# Antibody Fv variants against a LytR/AlgR family response regulator

The target is a LytR/AlgR family response regulator transcription factor from Cytophagales, possibly a single domain of it.

Target sequence: MKVAIHPGTRNSYSEFQLQSVARHLNLPDIVLPFWGQRRKIPAYRITWLEGKGNYTVVHFSDGSEMIVSLTLKKLEGRLPSEIFVRPHKKSIINLLYLQEIRTGKSVSICLANGNEIEVSRRKTTQFMKLVVAFQQEFLPLTMPYAMA

Starting Fv, numbered sequentially along each chain: VH: EVQLVESGPALVKPTQTLTLTCSFSGFSLSTSDIIISWIRQPPGKALEWLALILFNPNSEYITYSSSLKTRLTISKDTSKSQVVLTMTNMDPVDTATYYCARIFLDPETVTIAFDLWGRGTLVTVSS VL: QPVLTQPPSASGTPGQRVTISCSGSSSFSRDSLMSWYQQVPGTAPKLLIYGNNQRASGVPDRFSGSKSATSASLAISGLQSEDEADYYCAAFYFGRGAQWVFGGGTKLTVL

A model of the two together, with the target as the first chain:
């Protein structure tokens, strides 16, 4: 069974919509120790984070990726909890890019970029609560632009 | 003491698959992640990066040169302390010295560099 | 495809100071930490400089690195005949697909 999160569209939010959400939620820029550089990144540009042992691959909305010398656990404490959730021990996702939830024998997530990410069984209930709360807070911020 | 050694065929025929092995030793200094890379250098030409593998007991991260990624596979064999590169469909333009190298990463300063290189192995692709 | 550009050659006489430049696109040059390698003909490359300006262990202090927003430089003061080699810059590039980029190399001749 599939549950779409962004009704009526499969497209990513526009830059203007993302900036409006960031302003409304007072989302910080994030400083991360990327390999070979240190950069300040708007939180809304990160789509998801992928654990690789002592390192994390950070995926961006433009399809690029960067590597940081931090575990997902350490990164979780640096990310705004309003939009970032950890559905699995090896993944943190940005709810702004959550496109679809699939249910069946297990629960999985489809992001706007097409990635499919597993939700651990023990985290399913809390994850769904966070999605509902996010939709209630976020949907009013984006509907006027989509309908206008 | 700490070293990397490349091994593989000195001569391959066009269209054959090249298999190179990087044997590493003396890495008992840390239980952290290992990052190994392959670089090649055609005779008289510049260094060209090919691939890297970051690995630990739980997972791995691999990235390839964008121009060659359809021809390259990098893998690890931790039981043998080896990293293996395969390159398909060899051509005379692939004649080069092939190096394996270790990547050092300082997580505090985020500096990154090839701090240890093997001696290289010359692979000639017959014309 | 990201590119790092170096002059193909450089020269100097013993005792002189020589610099070798390295640059890429503006964002690549601005954001990346540079490393430098020496390759004596017939041998493997050897790390000289990392993190723009940090000398590797055992590298003489007459080798130094620097970086501005637009380019990196390797400087060799007190030039010696044994410094005759090829010199490469390199940086890790974050774009579509993370990858290493080497410069084209600079052949240094000691006259």
């Amino acid at each position: 069974m599939k549950v779409a999160i962004h009704p009526g569209t499969r497209n990513s939010y526009s830059e203007f919509q993302l900036q409006s959400v960031a302003r409304h939620l007072n989302l910080p820029d994030i400083v991360l120790p990327f390999w070979g550089q240190r950069r300040k990144i708007p939180a809304y540009r990160i789509t998801w984070l992928e654990g690789k042992g002592n390192y994390t691959v950070v995926h961006f909305s433009d399809g690029s990726e960067m590597i940081v010398s931090l575990t997902l656990k350490k990164l979780e404490g640096r990310l705004p909890s309003e939009i970032f959730v950890r559905p699995h021990k090896k993944s943190i996702i940005n709810l702004l890019y959550l496109q679809e939830i699939r249910t069946g024998k297990s629960v999985s997530i489809c992001l706007a970029n097409g990635n499919e990410i597993e939700v651990s069984r023990r985290k399913t209930t809390q994850f769904m609560k966070l999605v509902v709360a996010f939709q209630q807070e976020f949907l009013p911020l984006t509907m006027p632009y989509a309908m206008a | 003491e700490v070293q990397l050694v490349e091994s593989g065929p000195a001569l391959v025929k066009p269209t054959q698959t090249l298999t190179l092995t990087c044997s590493f030793s003396g890495f008992s200094l840390s239980t952290s992640d290992i990052i190994i890379s392959w670089i090649r250098q055609p005779p008289g030409k510049a260094l060209e990066w090919l691939a890297l593998i970051l690995f630990n007991p739980n997972s791995e991260y691999i990235t390839y040169s964008s121009s060659l990624k359809t021809r390259l596979t990098i893998s690890k064999d931790t039981s043998k302390s080896q990293v293996v590169l395969t390159m398909t469909n060899m051509d005379p333009v692939d004649t080069a010295t092939y190096y394996c190298a270790r990547i050092f990463l300082d997580p505090e300063t985020v500096t990154i560099a090839f701090d240890l290189w093997g001696r290289g192995t010359l692979v000639t692709v017959s014309s | 495809q990201p590119v790092l550009t170096q002059p193909p050659s450089a020269s100097g006489t013993p005792g002189q100071r020589v610099t070798i430049s390295c640059s890429g696109s503006s964002s690549f040059s601005r954001d990346s930490l540079m490393s430098w390698y020496q390759q004596v003909p017939g041998t493997a490359p050897k790390l000289l400089i990392y993190g723009n300006n940090q000398r590797a262990s055992g590298v003489p202090d007459r080798f130094s690195g620097s970086k501005s927003a637009t380019s990196a430089s390797l400087a060799i003061s007190g030039l010696q005949s044994e410094d005759e080699a090829d010199y490469y810059c390199a940086a890790f590039y974050f774009g579509r697909g993370a990858q290493w980029v080497f410069g084209g190399g600079t052949k240094l001749t000691v006259l």

All structures and binding effects described here are computed predictions, and none is an experimental measurement.

## CDR-L3 and the strand around target E65

VL G95S ranks worse than the starting design. The glycine only grazes target S64 and E65, and the serine variant cannot be placed reliably on the target, so its contacts are unknown. CDR-L3 may need glycine's backbone freedom or small size here.

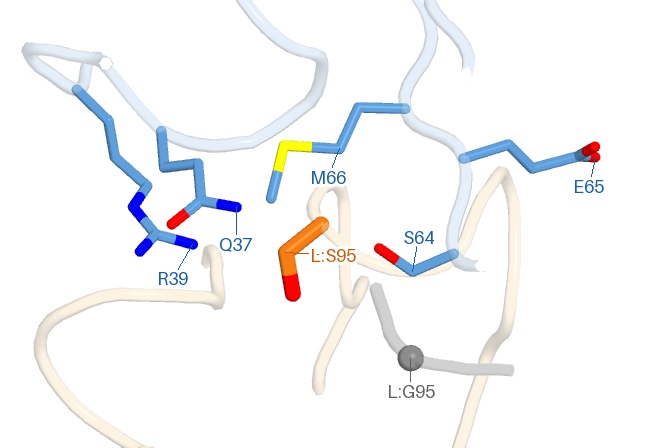
VL G95S is laid onto the earlier design's pose near target S64, E65 and M66, with the old side chain in gray, the new one in orange and target residues in blue. Only one of the repeated predictions is pictured each time, with dashes for its possible hydrogen bonds; some don't hold up in repeat predictions, and the text doesn't count them.

With VL F94N, predicted affinity rises, and this candidate becomes the current lead. The phenylalanine lies against target W35, Q37, E65 and M66. Asparagine keeps the M66 contact and hydrogen bonds to the W35 backbone, suggesting that a small polar group suits this spot better than a broad ring.

Elsewhere, VH S59 bonds to the backbone of target K52, VH V110 reaches target R38, and VL S29 bonds to target Q37. VH Y61 gives up its hydrogen bond to target E65.

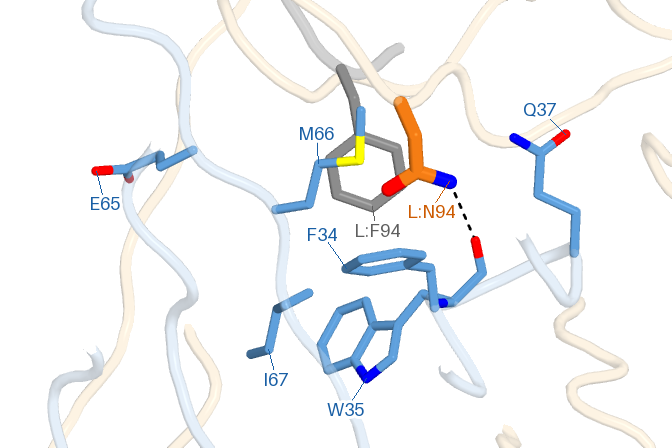
VL F94N is shown with target F34, W35, Q37, E65, M66 and I67.

## The residues surrounding target W35

VH L54F is expected to be a weaker binder than the current lead. Leucine and phenylalanine both rest against target W35 and Y55 from CDR-H2. However, VH D33 loses contact with target Y55, and VL S29 and S32 lose hydrogen bonds to target Q37. The larger ring may nudge the target enough to loosen contacts on both chains.

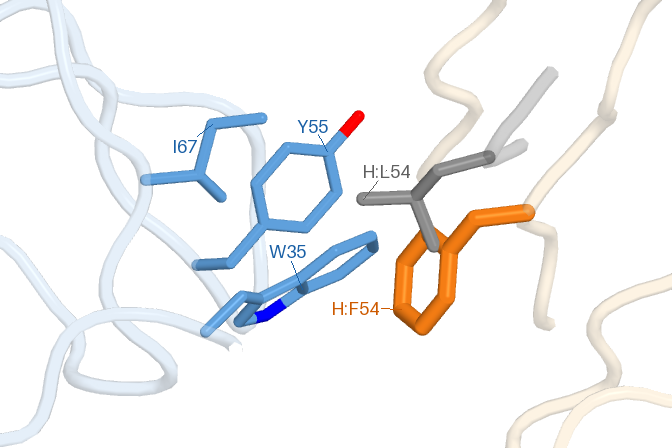
VH L54F is shown with target W35, Y55 and I67.

VL F92V + VL A98T comes out ahead in the prediction, and both substitutions enter the current lead. In CDR-L3, valine only brushes target W35, which the phenylalanine pressed against. Threonine now meets that tryptophan, whereas the alanine had no lasting target contact. VL R96 also gains contact with target S64, and VL G97 forms a backbone hydrogen bond with target E65.

Redistributing bulk around the tryptophan may let the loop settle closer to the neighboring strand. Neither substitution is tested alone, so the credit belongs to the pair.

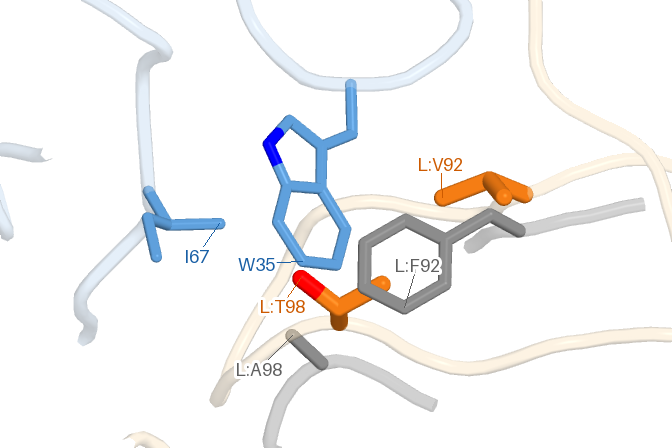
VL F92V + VL A98T is shown with target W35 and I67.

VH I112M, in CDR-H3, ranks far worse than the current lead. Methionine keeps the isoleucine's contact with target W35 and extends to G36, while VH Y61 also meets W35. In exchange, VH L52 loses the tryptophan and VL R96 loses target S64. A long, flexible side chain may shape this pocket less well than a compact, β-branched one, although the contacts hardly explain so large a drop.

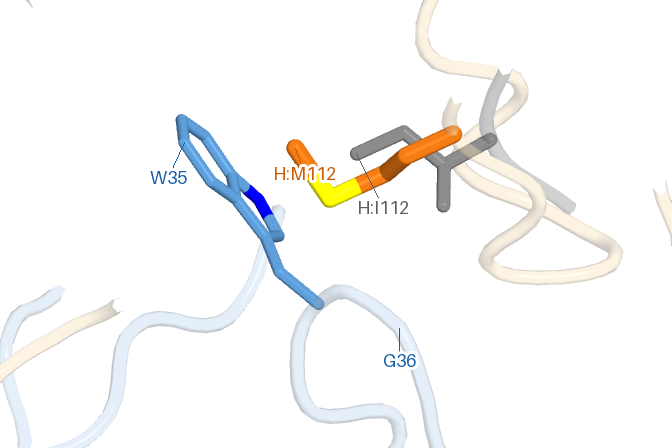
VH I112M is shown with target W35 and G36.

## The edges of CDR-L1 and CDR-H2

VL S32T leaves predicted affinity about level, and the current lead stays. Serine and threonine both sit at the fringe of target G36 and Q37, where the added methyl group appears to find little to do.

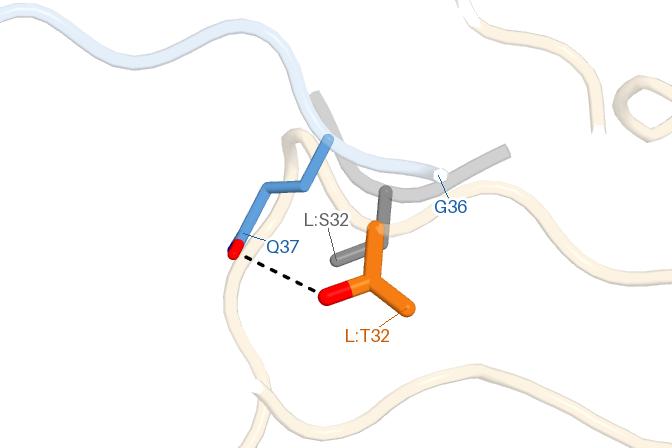
VL S32T is shown with target G36 and Q37.

VH E60Y also ranks about the same as the current lead and is not kept. Either residue makes only a glancing contact with target K52. Contacts from VH S59 to that lysine and from VL R96 to target S64 disappear at no evident cost. Since an aromatic ring can replace the acid, the charge at VH 60 seems to contribute little.

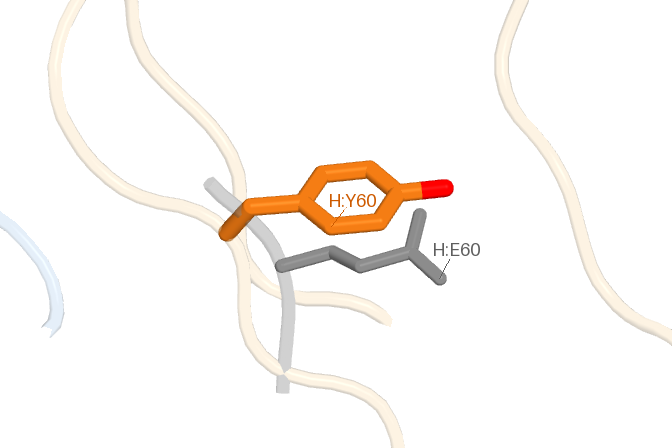
VH E60Y is shown with no target residue close enough to be drawn.

## The hydrophobic pocket between VH and VL

Predicted affinity falls sharply with VL V92S. The valine touches target W35 only lightly, but serine has no stable target contact and the pose shifts. VH I35, L52 and L54 all lose the tryptophan. New contacts from VH D33, I35 and Y61, to target N54, Y55 and K52 respectively, do not compensate.

Both phenylalanine and valine at VL 92 are compatible with a seated tryptophan. This suggests that the pocket needs a nonpolar wall here, even where direct contact is slight.

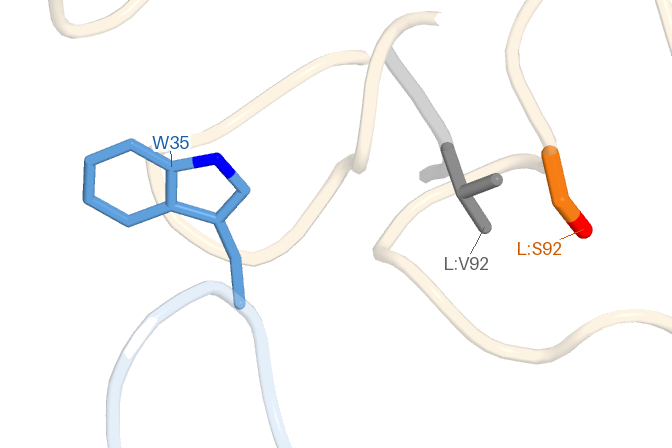
VL V92S is shown with target W35.

VH L105P + VH I112L strongly underperforms the current lead in silico. Both original CDR-H3 residues touch target W35, and VH L105 also meets target Y55. Proline keeps only Y55, while the new leucine has no consistent target contact.

The pose moves and VH I35, L52 and L54 again lose W35, as VH I35 turns to target Y55 and VH Y61 engages target K52 and E65. Proline's backbone constraint, leucine's different branching, or both could be deforming the pocket.

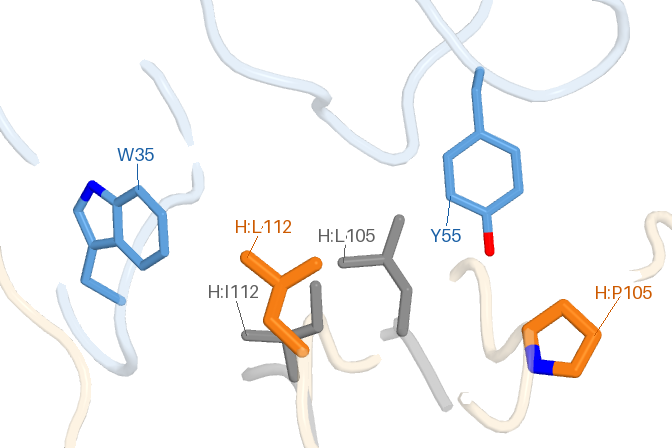
VH L105P + VH I112L is shown with target W35 and Y55, with the old binder laid onto the new pose.

VH L52G + VH E60G comes out far behind in the prediction. In the current lead, VH L52 supports target W35 and VH E60 skims target K52. The variant yields no trustworthy pose to compare. Removing the leucine could leave a cavity beside the tryptophan, and two glycines could loosen CDR-H2. Tolerance of tyrosine at VH 60 does not establish that glycine is harmless there, so the blame cannot be divided.

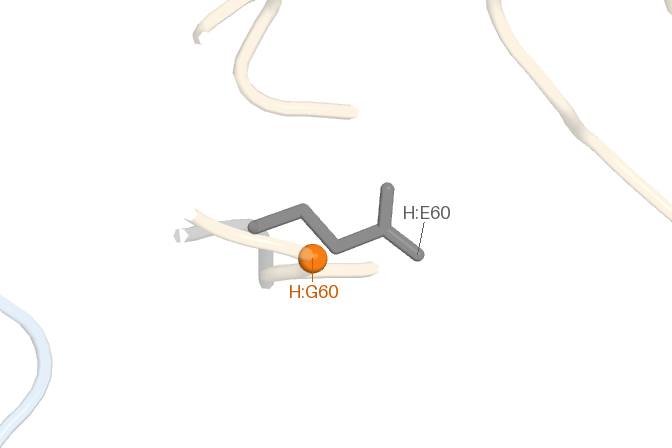
VH E60G is laid onto the earlier design's pose, with no target residue close enough to be drawn.

## Contacts with target P33 to R38 and E65

VH V110A is expected to bind more weakly than the current lead. This CDR-H3 valine touches target P33, Q37 and R38 and forms a backbone hydrogen bond with G36. Alanine retains only the bond and the P33 contact.

VL D31 and L33 pick up target R38, with VL D31 also reaching R39. Meanwhile, VH E108 and VL S29 lose hydrogen bonds to target R38 and Q37, and VL R96 leaves target S64. The valine's extra methyl groups probably help hold this stretch of the target in place.

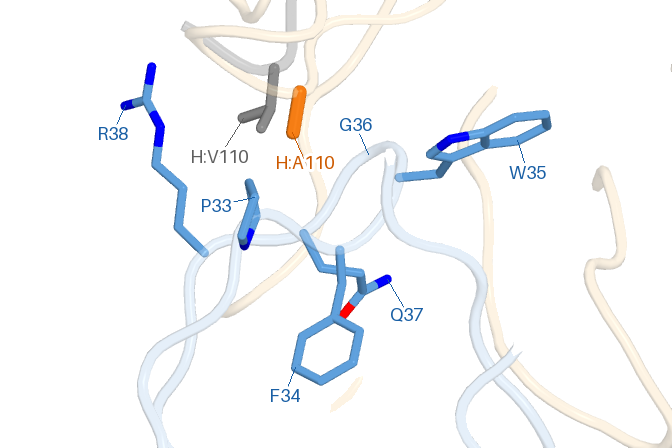
VH V110A is shown with target residues P33 through R38.

VL S32T + VL G97R outperforms the current lead in silico, and both substitutions are carried forward. Threonine remains at the fringe of target G36 and Q37. Where the glycine had a backbone hydrogen bond with target E65, arginine lies along the glutamate and forms a salt bridge. Further contacts appear between VH V110 and target G36, VL V92 and target W35, and VL N94 and target F34.

Because VL S32T alone made no clear difference on the same background, the gain probably comes from the arginine and its complementary charge.

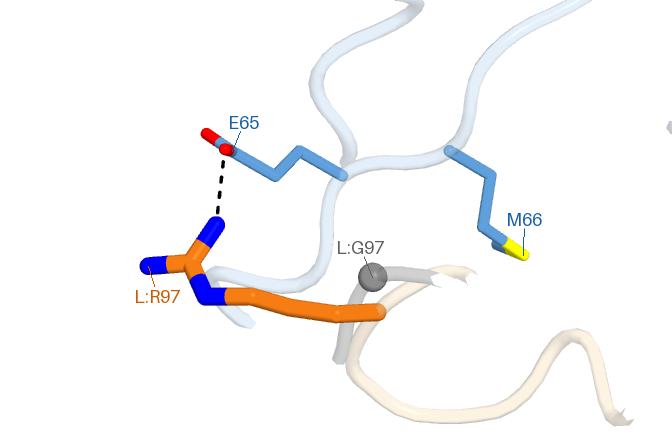
VL G97R is shown with target E65 and M66.

## Aliphatic VH side chains near target W35

VH I36L + VH I112V ranks about level with the current lead and is not adopted. Neither residue at VH 36, in CDR-H1, keeps contact with the target. Valine at VH 112 still meets target W35, while VH S59 loses its contact with target K52. Valine shares isoleucine's β-branch, which fits the idea that this shape suits the pocket.

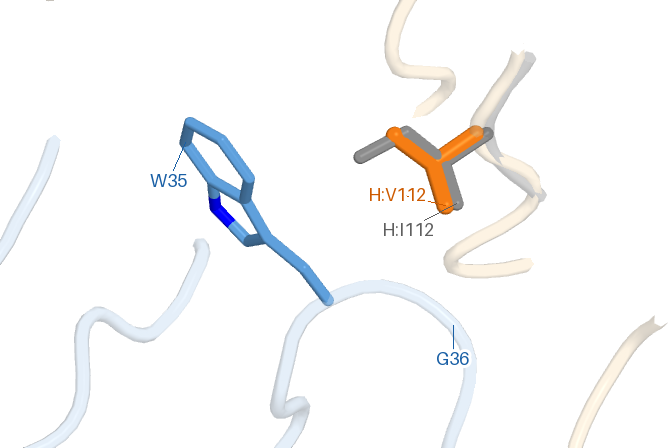
VH I112V is shown with target W35 and G36.

VH L52V + VH I112M ranks worse than the current lead. The shorter valine no longer reaches target W35 as the leucine did, although methionine, like isoleucine, does. VL V92 gains target G36 and VL N94 loses target F34. Methionine was already unfavorable alone in an earlier lead, so the loss cannot be assigned specifically to the valine.

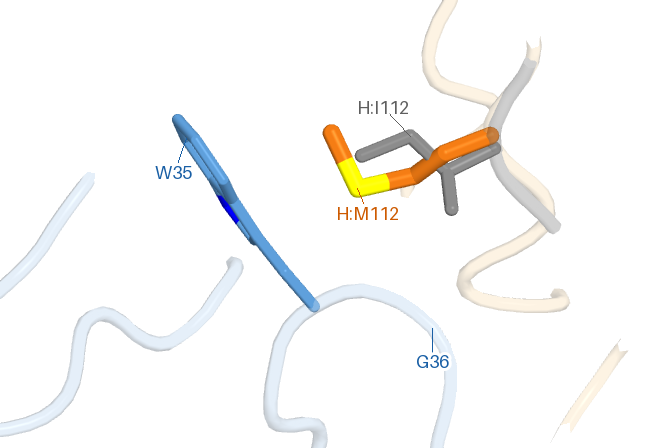
VH I112M is shown with target W35 and G36.

## The resulting design and what the predictions favor

The best design carries VL S32T + VL F92V + VL F94N + VL G97R + VL A98T, with VH unchanged. It ranks far better than the start, and its predicted interface is moderately confident.

Final sequence: VH: EVQLVESGPALVKPTQTLTLTCSFSGFSLSTSDIIISWIRQPPGKALEWLALILFNPNSEYITYSSSLKTRLTISKDTSKSQVVLTMTNMDPVDTATYYCARIFLDPETVTIAFDLWGRGTLVTVSS VL: QPVLTQPPSASGTPGQRVTISCSGSSSFSRDTLMSWYQQVPGTAPKLLIYGNNQRASGVPDRFSGSKSATSASLAISGLQSEDEADYYCAAVYNGRRTQWVFGGGTKLTVL

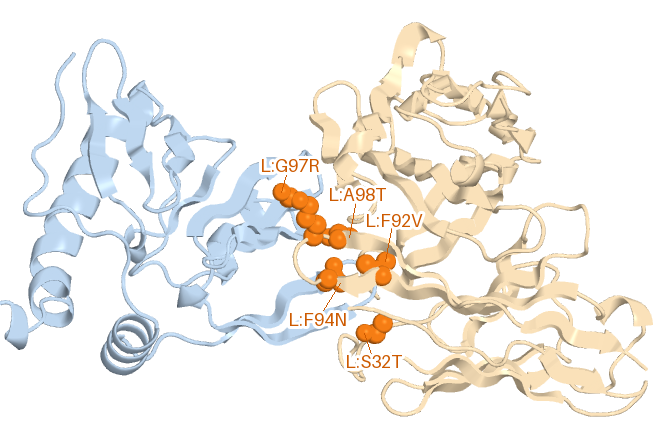
The whole final complex is shown with the target in pale blue, the binder in pale orange and side chains that differ from the start as orange spheres.

The predictions favor a snug, mostly aliphatic pocket for target W35, built from VH I35, L52, L54, L105 and I112 with VL V92 and T98. Leucine is preferred to phenylalanine at VH 54, a β-branched residue suits VH 112, and VL 92 needs a nonpolar side chain.

Around that pocket, they favor valine at VH 110 along target P33 to R38, asparagine at VL 94 to bond with the target W35 backbone and Q37, and arginine at VL 97 opposite target E65. The modelled interface also retains backbone bonds to target G36 from VH V110 and VL L33, and VH Y61 lies against target V57 and I67. VL 32 and VH 60 tolerate some variation.

The changes to avoid, according to the predictions, are serine at VL 92 or VL 95, methionine at VH 112, alanine at VH 110, and combinations that strip away or reshape the walls around target W35.